How can a small helical protein cover a surface where exposed leucine, proline and aromatic side chains lie among lysines, arginines and glutamates? It has to bury the greasy patches while leaving the charges with partners or with water. Our target, a TnsA endonuclease N-terminal domain-containing protein, poses this problem to a 64-residue minibinder.

Target sequence: MPVRKIPIQTRSKSGYFYSYKNGRSTAYESLLEKKCFLMLEFEEEIASYEEQPLKIKNYIPDILAKTKDGQYILIEVKYSQETENPDKKLSKKFDVLEKYCNNIGWKFRLFTEKDVKEPYFSNLSFIYRYITLKPDEKILSYVDRIGETNIAKLLEYGFNASDIYALIAQGRMQTNLYKKLSPESRIRIGNA

Starting binder: MRKLTIKEMAYRAFEAYYDTYVELYAKDKNGPAGFTPEEEALDDAYEDAFNFLFRAYKKEKEAQ

Predicted structure:
Amino acid sequence: MPVRKIPIQTRSKSGYFYSYKNGRSTAYESLLEKKCFLMLEFEEEIASYEEQPLKIKNYIPDILAKTKDGQYILIEVKYSQETENPDKKLSKKFDVLEKYCNNIGWKFRLFTEKDVKEPYFSNLSFIYRYITLKPDEKILSYVDRIGETNIAKLLEYGFNASDIYALIAQGRMQTNLYKKLSPESRIRIGNA
Amino acid sequence: MRKLTIKEMAYRAFEAYYDTYVELYAKDKNGPAGFTPEEEALDDAYEDAFNFLFRAYKKEKEAQ
Repeated sequence: MPVRKIPIQTRSKSGYFYSYKNGRSTAYESLLEKKCFLMLEFEEEIASYEEQPLKIKNYIPDILAKTKDGQYILIEVKYSQETENPDKKLSKKFDVLEKYCNNIGWKFRLFTEKDVKEPYFSNLSFIYRYITLKPDEKILSYVDRIGETNIAKLLEYGFNASDIYALIAQGRMQTNLYKKLSPESRIRIGNA
Repeated sequence: MRKLTIKEMAYRAFEAYYDTYVELYAKDKNGPAGFTPEEEALDDAYEDAFNFLFRAYKKEKEAQ
């Protein structure tokens, strides 16, 4: 088994997602929750998150995220069809959760499939496969020395694509993930 | 059909690798998406192919 990859895909609606930020696997009960976890791994302001974190009255919210500056965000994961036309039970759940958050200074956020933008999400899933790889550290020294570069030049120099992807996924190198990854994707040293 | 340059082959190999993965992932709408050992081997072979082509492209540029 290649130790440099972690499959984030699954054959069922439920399963485990490896969280780099949490240093552990997180359980998901839907593929949309799995996508939310992956998105949270790349949100710079998010330090950690926990699935099914607490009970609020009779409800267990899907996710509690903690920001790097110590704020909390309660996240409910639903398809947009449900959130745009919620039944009475779901409407009551959202109302209870939102009021709870407002009362204690937490933020409340809905996550839907409309938040999963392309090519951004495909880029994330593509590079996150390498999140636990121990990449060749010489790439960082090289990029720091030459400054502005792109993936093609790193590959031409002889570095492996998997190491490049690992460094991007780990936040140690940065690129514009809102454009389809290509050999022309610009690379710089990351802040993480 | 025209002949591809080494640069064109390298860029196409990179794109083919990315597009192949995205196609496999997109087909996992609500079902299984894990790679079998055979799929993992093919994935590694794609990576090896475009790494080789980029190194060949560098050698071509250095020879000019």

All structures here are computed, and statements about binding rest on predicted interface quality, untested by experiment. Each trial makes one substitution in the best binder so far, the incumbent, and is judged against it.

Q: What does N30W do in the loop between the binder's two helices?

A: It is expected to reduce affinity greatly. Asn30 only grazes the target's Leu31, and with tryptophan the binder can no longer be placed reliably. The bulky ring may not fit here, though an uncertain structure cannot establish that. The start remains the incumbent.

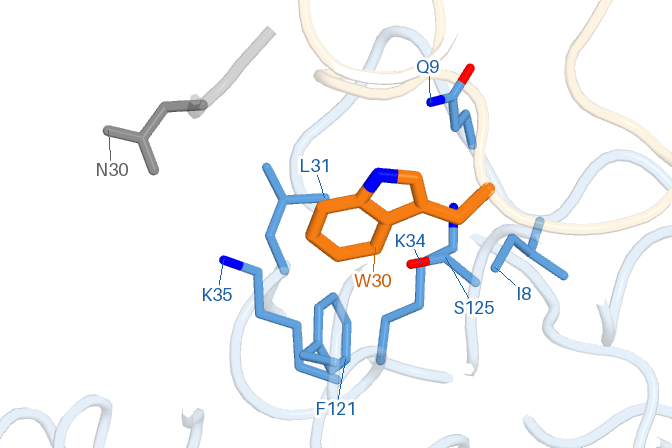
N30W laid onto the earlier pose near target Leu31, Lys34 and Phe121, with the old side chain gray, the new one orange and target residues blue. These views use one predicted model apiece and draw its polar contacts as dashes; the text counts only contacts that most of the models share.

Q: What about D28S, in the same loop?

A: This is expected to enhance affinity, and it is carried forward. Asp28 hardly reaches target Leu31, whereas Ser28 makes a backbone hydrogen bond to target Lys34. The binder also shifts: its Tyr18 settles against target Ser122 and Asn123, and its Phe14 trades Ile151 and Leu155 for Leu181. The benefit may come partly from this repositioning.

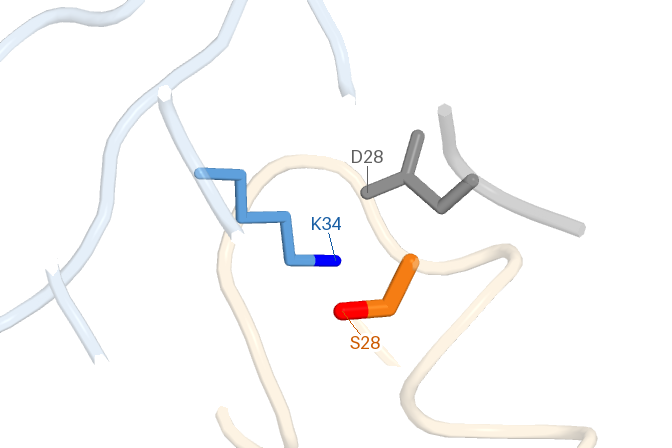
D28S beside target Lys34, with the old binder laid onto the new pose.

Q: How does F50V fare in helix 2?

A: We expect enhanced affinity, so Val50 joins the incumbent. Valine rests against target Leu155 as phenylalanine does, while binder Glu47 gains a hydrogen bond to target Tyr130 and binder Glu15 loses its salt bridge to Lys180. A smaller hydrophobic group may let the helices seat more comfortably.

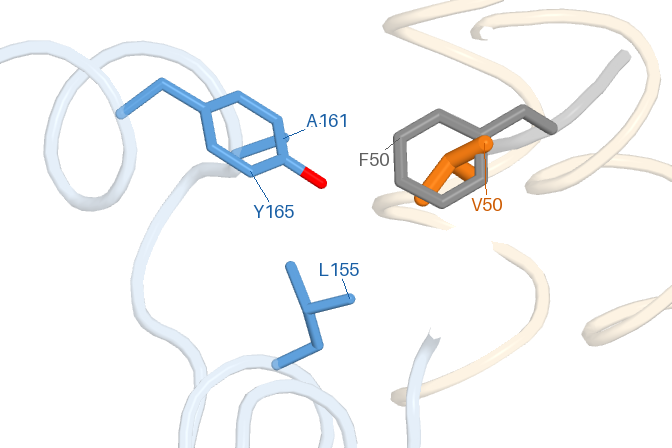
F50V with target Leu155, Ala161 and Tyr165.

Q: And Y18L, in helix 1?

A: Affinity is expected to fall, so tyrosine stays. Leucine keeps the contacts with target Phe126, Lys180 and Leu181, but loses Ser122 and Asn123, including hydrogen bonds to the latter's backbone and side chain. This spot appears to want both tyrosine's reach and its hydroxyl.

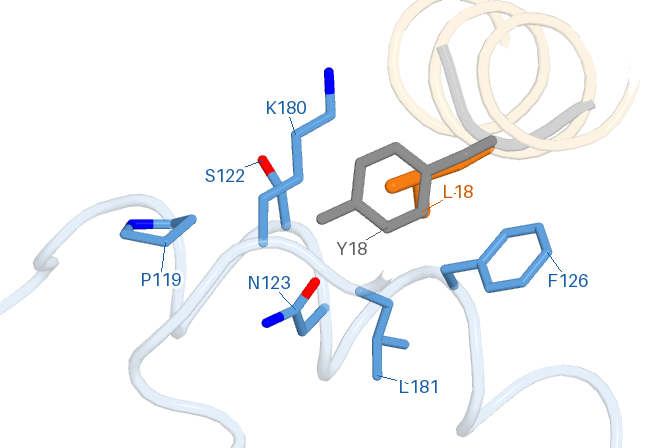
Y18L among target Ser122, Asn123, Phe126, Lys180 and Leu181.

Q: What follows from R55W in helix 2?

A: The substitution is expected to reduce affinity and is dropped. Arg55 lies against target Gly158, hydrogen bonding to its backbone and to Asn160, while tryptophan merely brushes Leu155. A rigid ring probably cannot replace a flexible hydrogen bond donor at this target loop.

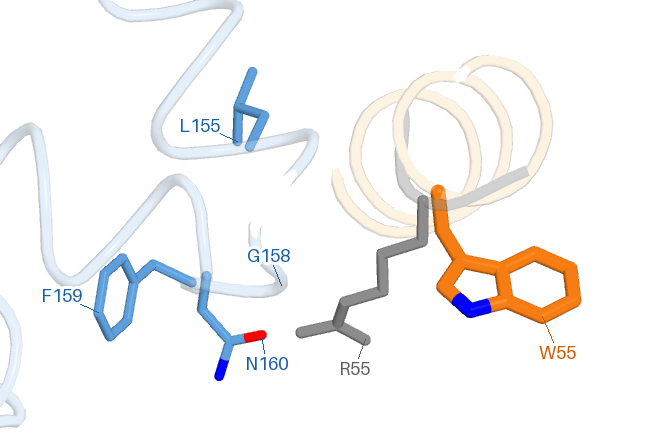
R55W near target Leu155, Gly158 and Asn160.

Q: One position earlier, what does F54W do?

A: Predicted affinity stays about level, and the incumbent stands. Either ring covers target Ala152, Leu155, Glu156 and Pro183. The patch seems to accommodate a larger aromatic without rewarding it.

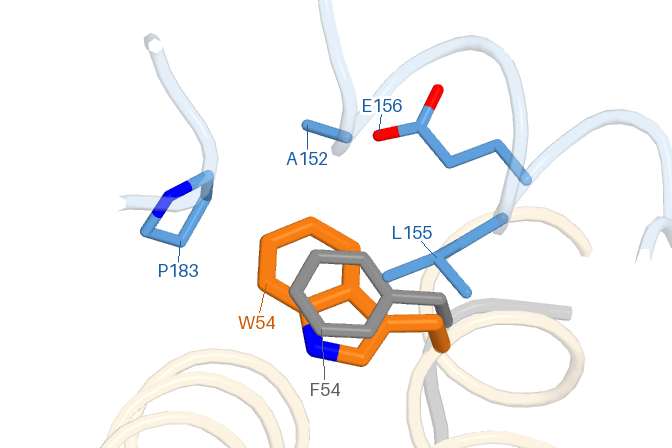
F54W against target Ala152, Leu155, Glu156 and Pro183.

Q: What if the substitution is F54L?

A: A large reduction in affinity is expected, and Phe54 stays. Of the ring's target partners, leucine retains only Leu155. Hydrophobicity alone seems insufficient, with a broad ring needed to span from that target helix to Pro183.

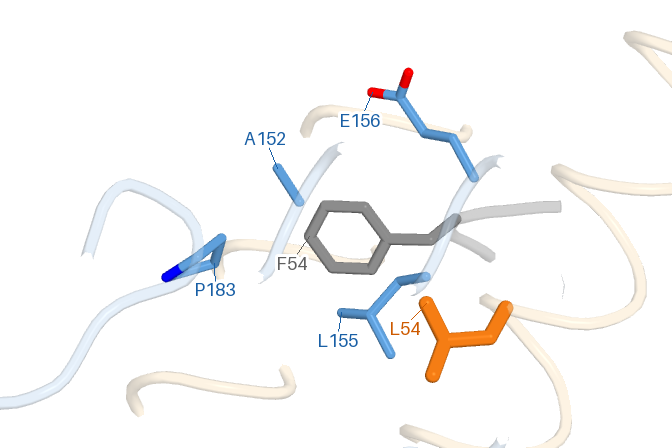
F54L with target Ala152, Leu155, Glu156 and Pro183.

Q: And F54A?

A: It too is expected to reduce affinity sharply and is set aside. Alanine likewise touches only target Leu155, and little changes elsewhere. That strengthens the inference that the coverage supplied by phenylalanine or tryptophan is what matters.

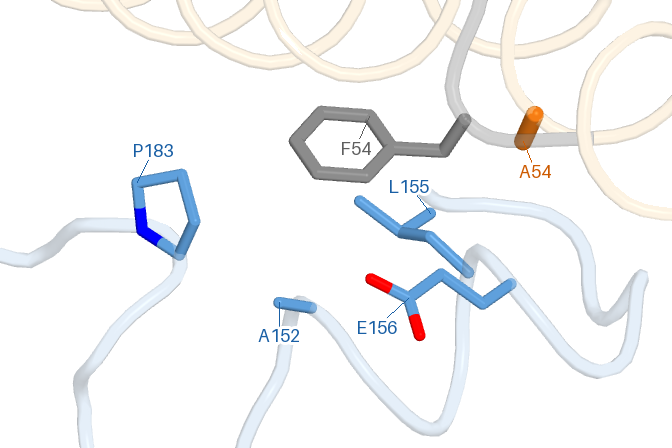
F54A with target Ala152, Leu155, Glu156 and Pro183.

Q: What happens with Y11D in helix 1?

A: Little change in affinity is predicted, so Tyr11 remains. Tyrosine lies against target Pro183 and Glu184 and hydrogen bonds to the latter. Aspartate gives this up and puts a negative charge near that glutamate. Binder Phe14 regains target Leu155, but the contacts do not clearly explain the tolerance.

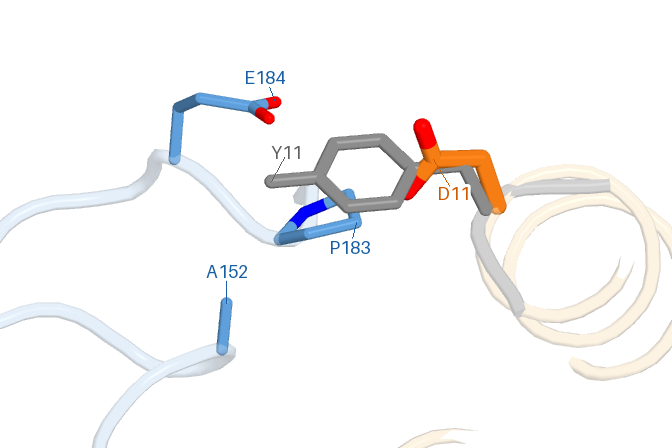
Y11D near target Ala152, Pro183 and Glu184.

Q: How does E47Q, which removes a charge from helix 2, compare?

A: It is expected to leave affinity much the same and is not adopted. Glutamine keeps the hydrogen bond to target Tyr130 but loses those to Ser162. New salt bridges, from binder Glu15 and Glu40 to target Lys180 and Arg129 respectively, may compensate.

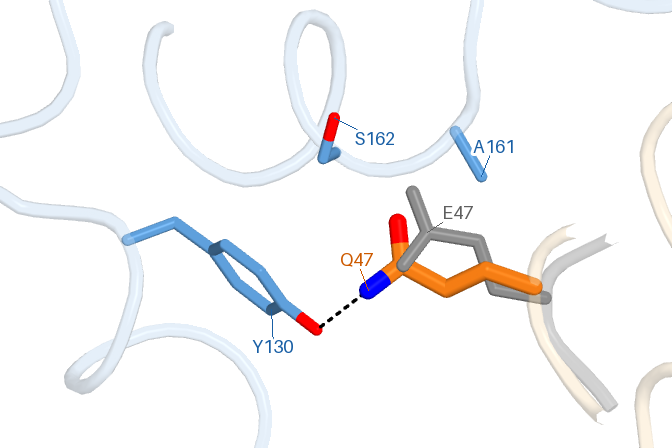
E47Q with target Tyr130, Ala161 and Ser162.

Q: Back in helix 1, what comes of Y17Q?

A: Glutamine is expected to enhance affinity, and this variant becomes the incumbent. Tyr17 touches target Phe126, Arg129 and Tyr165 and hydrogen bonds to Arg129 and Tyr130, yet Gln17 keeps only the Phe126 contact. Relief of crowding is conceivable, but the contacts do not account for the gain.

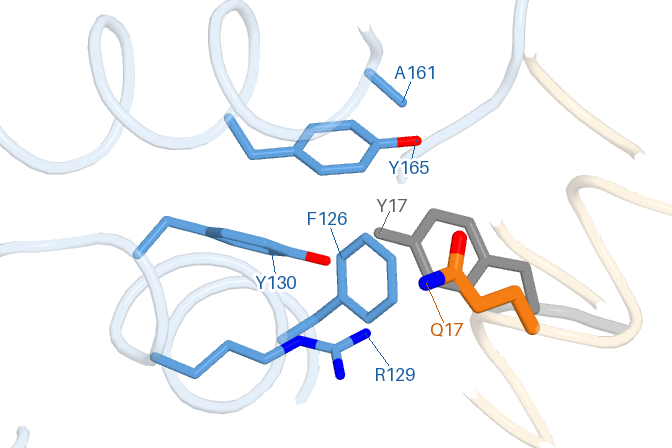
Y17Q among target Phe126, Arg129, Tyr130 and Tyr165.

Q: What does Y25G do, late in helix 1?

A: Modelled affinity hardly moves, and Tyr25 is retained. Its packing against target Lys34, Leu38 and Ser125 gives way to backbone hydrogen bonds from binder Gly25 and Gly31 to that lysine. These may offset the missing ring.

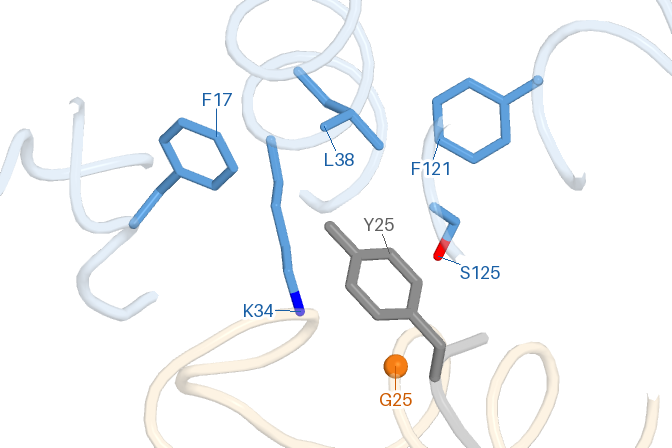
Y25G near target Lys34, Leu38 and Ser125.

Q: A helical turn away, what about Y21W?

A: We expect similar affinity, so the incumbent holds. Tryptophan keeps tyrosine's contacts with target Phe126 and Arg129 but loses Ser125. Either aromatic face seems adequate against those side chains.

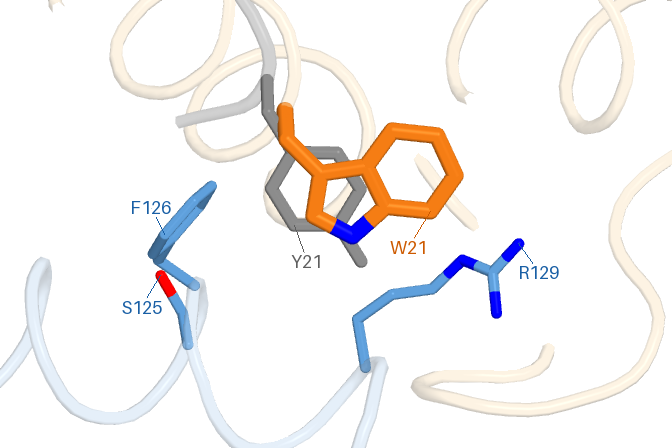
Y21W against target Ser125, Phe126 and Arg129.

Q: What is the effect of K29R in the binder's loop?

A: No appreciable change in affinity is predicted, and Lys29 stays. Lysine makes a backbone hydrogen bond to target Tyr28, while arginine only skims target Leu31. That bond apparently contributes little.

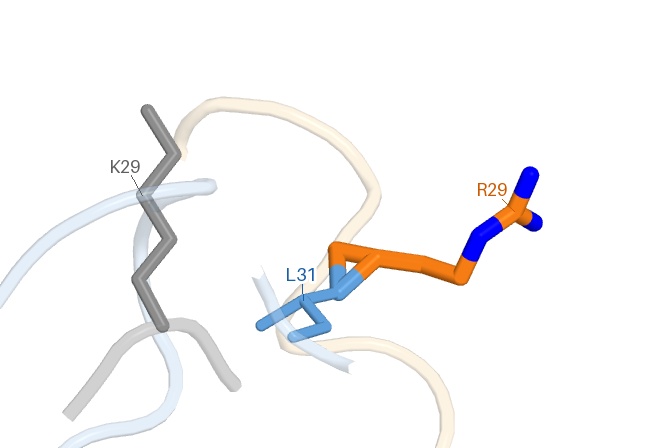
K29R beside target Leu31, with the old binder laid onto the new pose.

Q: How does V22I fare in helix 1?

A: Expected affinity is essentially unchanged, so valine is kept. Both branched side chains rest on target Ser122, and the extra carbon finds no new partner.

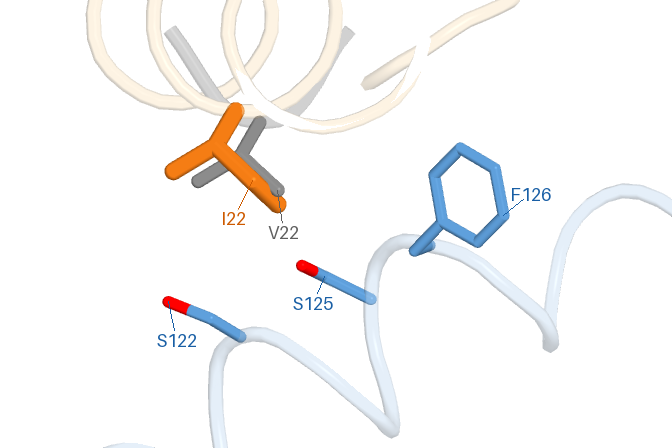
V22I near target Ser122, Ser125 and Phe126.

The best design overall carries D28S, F50V and Y17Q. Its interface is modelled with confidence, and its predicted affinity is far above that of the start.

Final binder: MRKLTIKEMAYRAFEAQYDTYVELYAKSKNGPAGFTPEEEALDDAYEDAVNFLFRAYKKEKEAQ

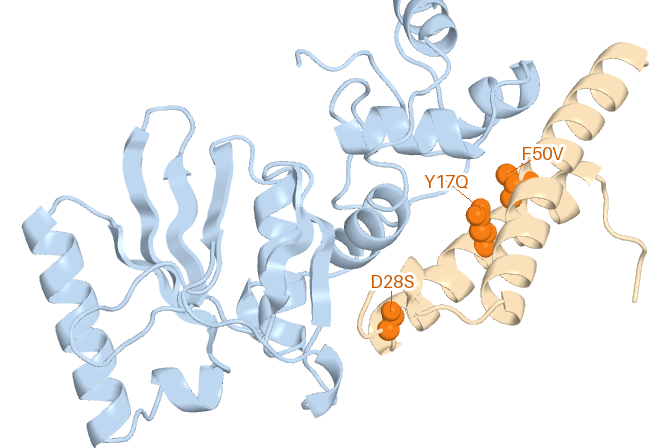
The final complex, with the target pale blue, the binder pale orange and the side chains changed by D28S, F50V and Y17Q as orange spheres.

So what does this target want? The predictions favor an aromatic ring at binder position 54, spanning target Ala152, Leu155 and Pro183. They favor tyrosine at 18, packing against target Phe126 and Leu181 while hydrogen bonding to Asn123, and arginine at 55, bonding to target Gly158 and Asn160. Around these anchors they prefer smaller residues than the starting ones at three positions: serine at 28, valine at 50 and glutamine at 17.

Binder positions 11, 21, 22, 25, 29 and 47 each tolerate the one alternative tried. The predictions argue against leucine at 18 and tryptophan at 55, and most strongly against leucine or alanine at 54 and tryptophan at loop position 30.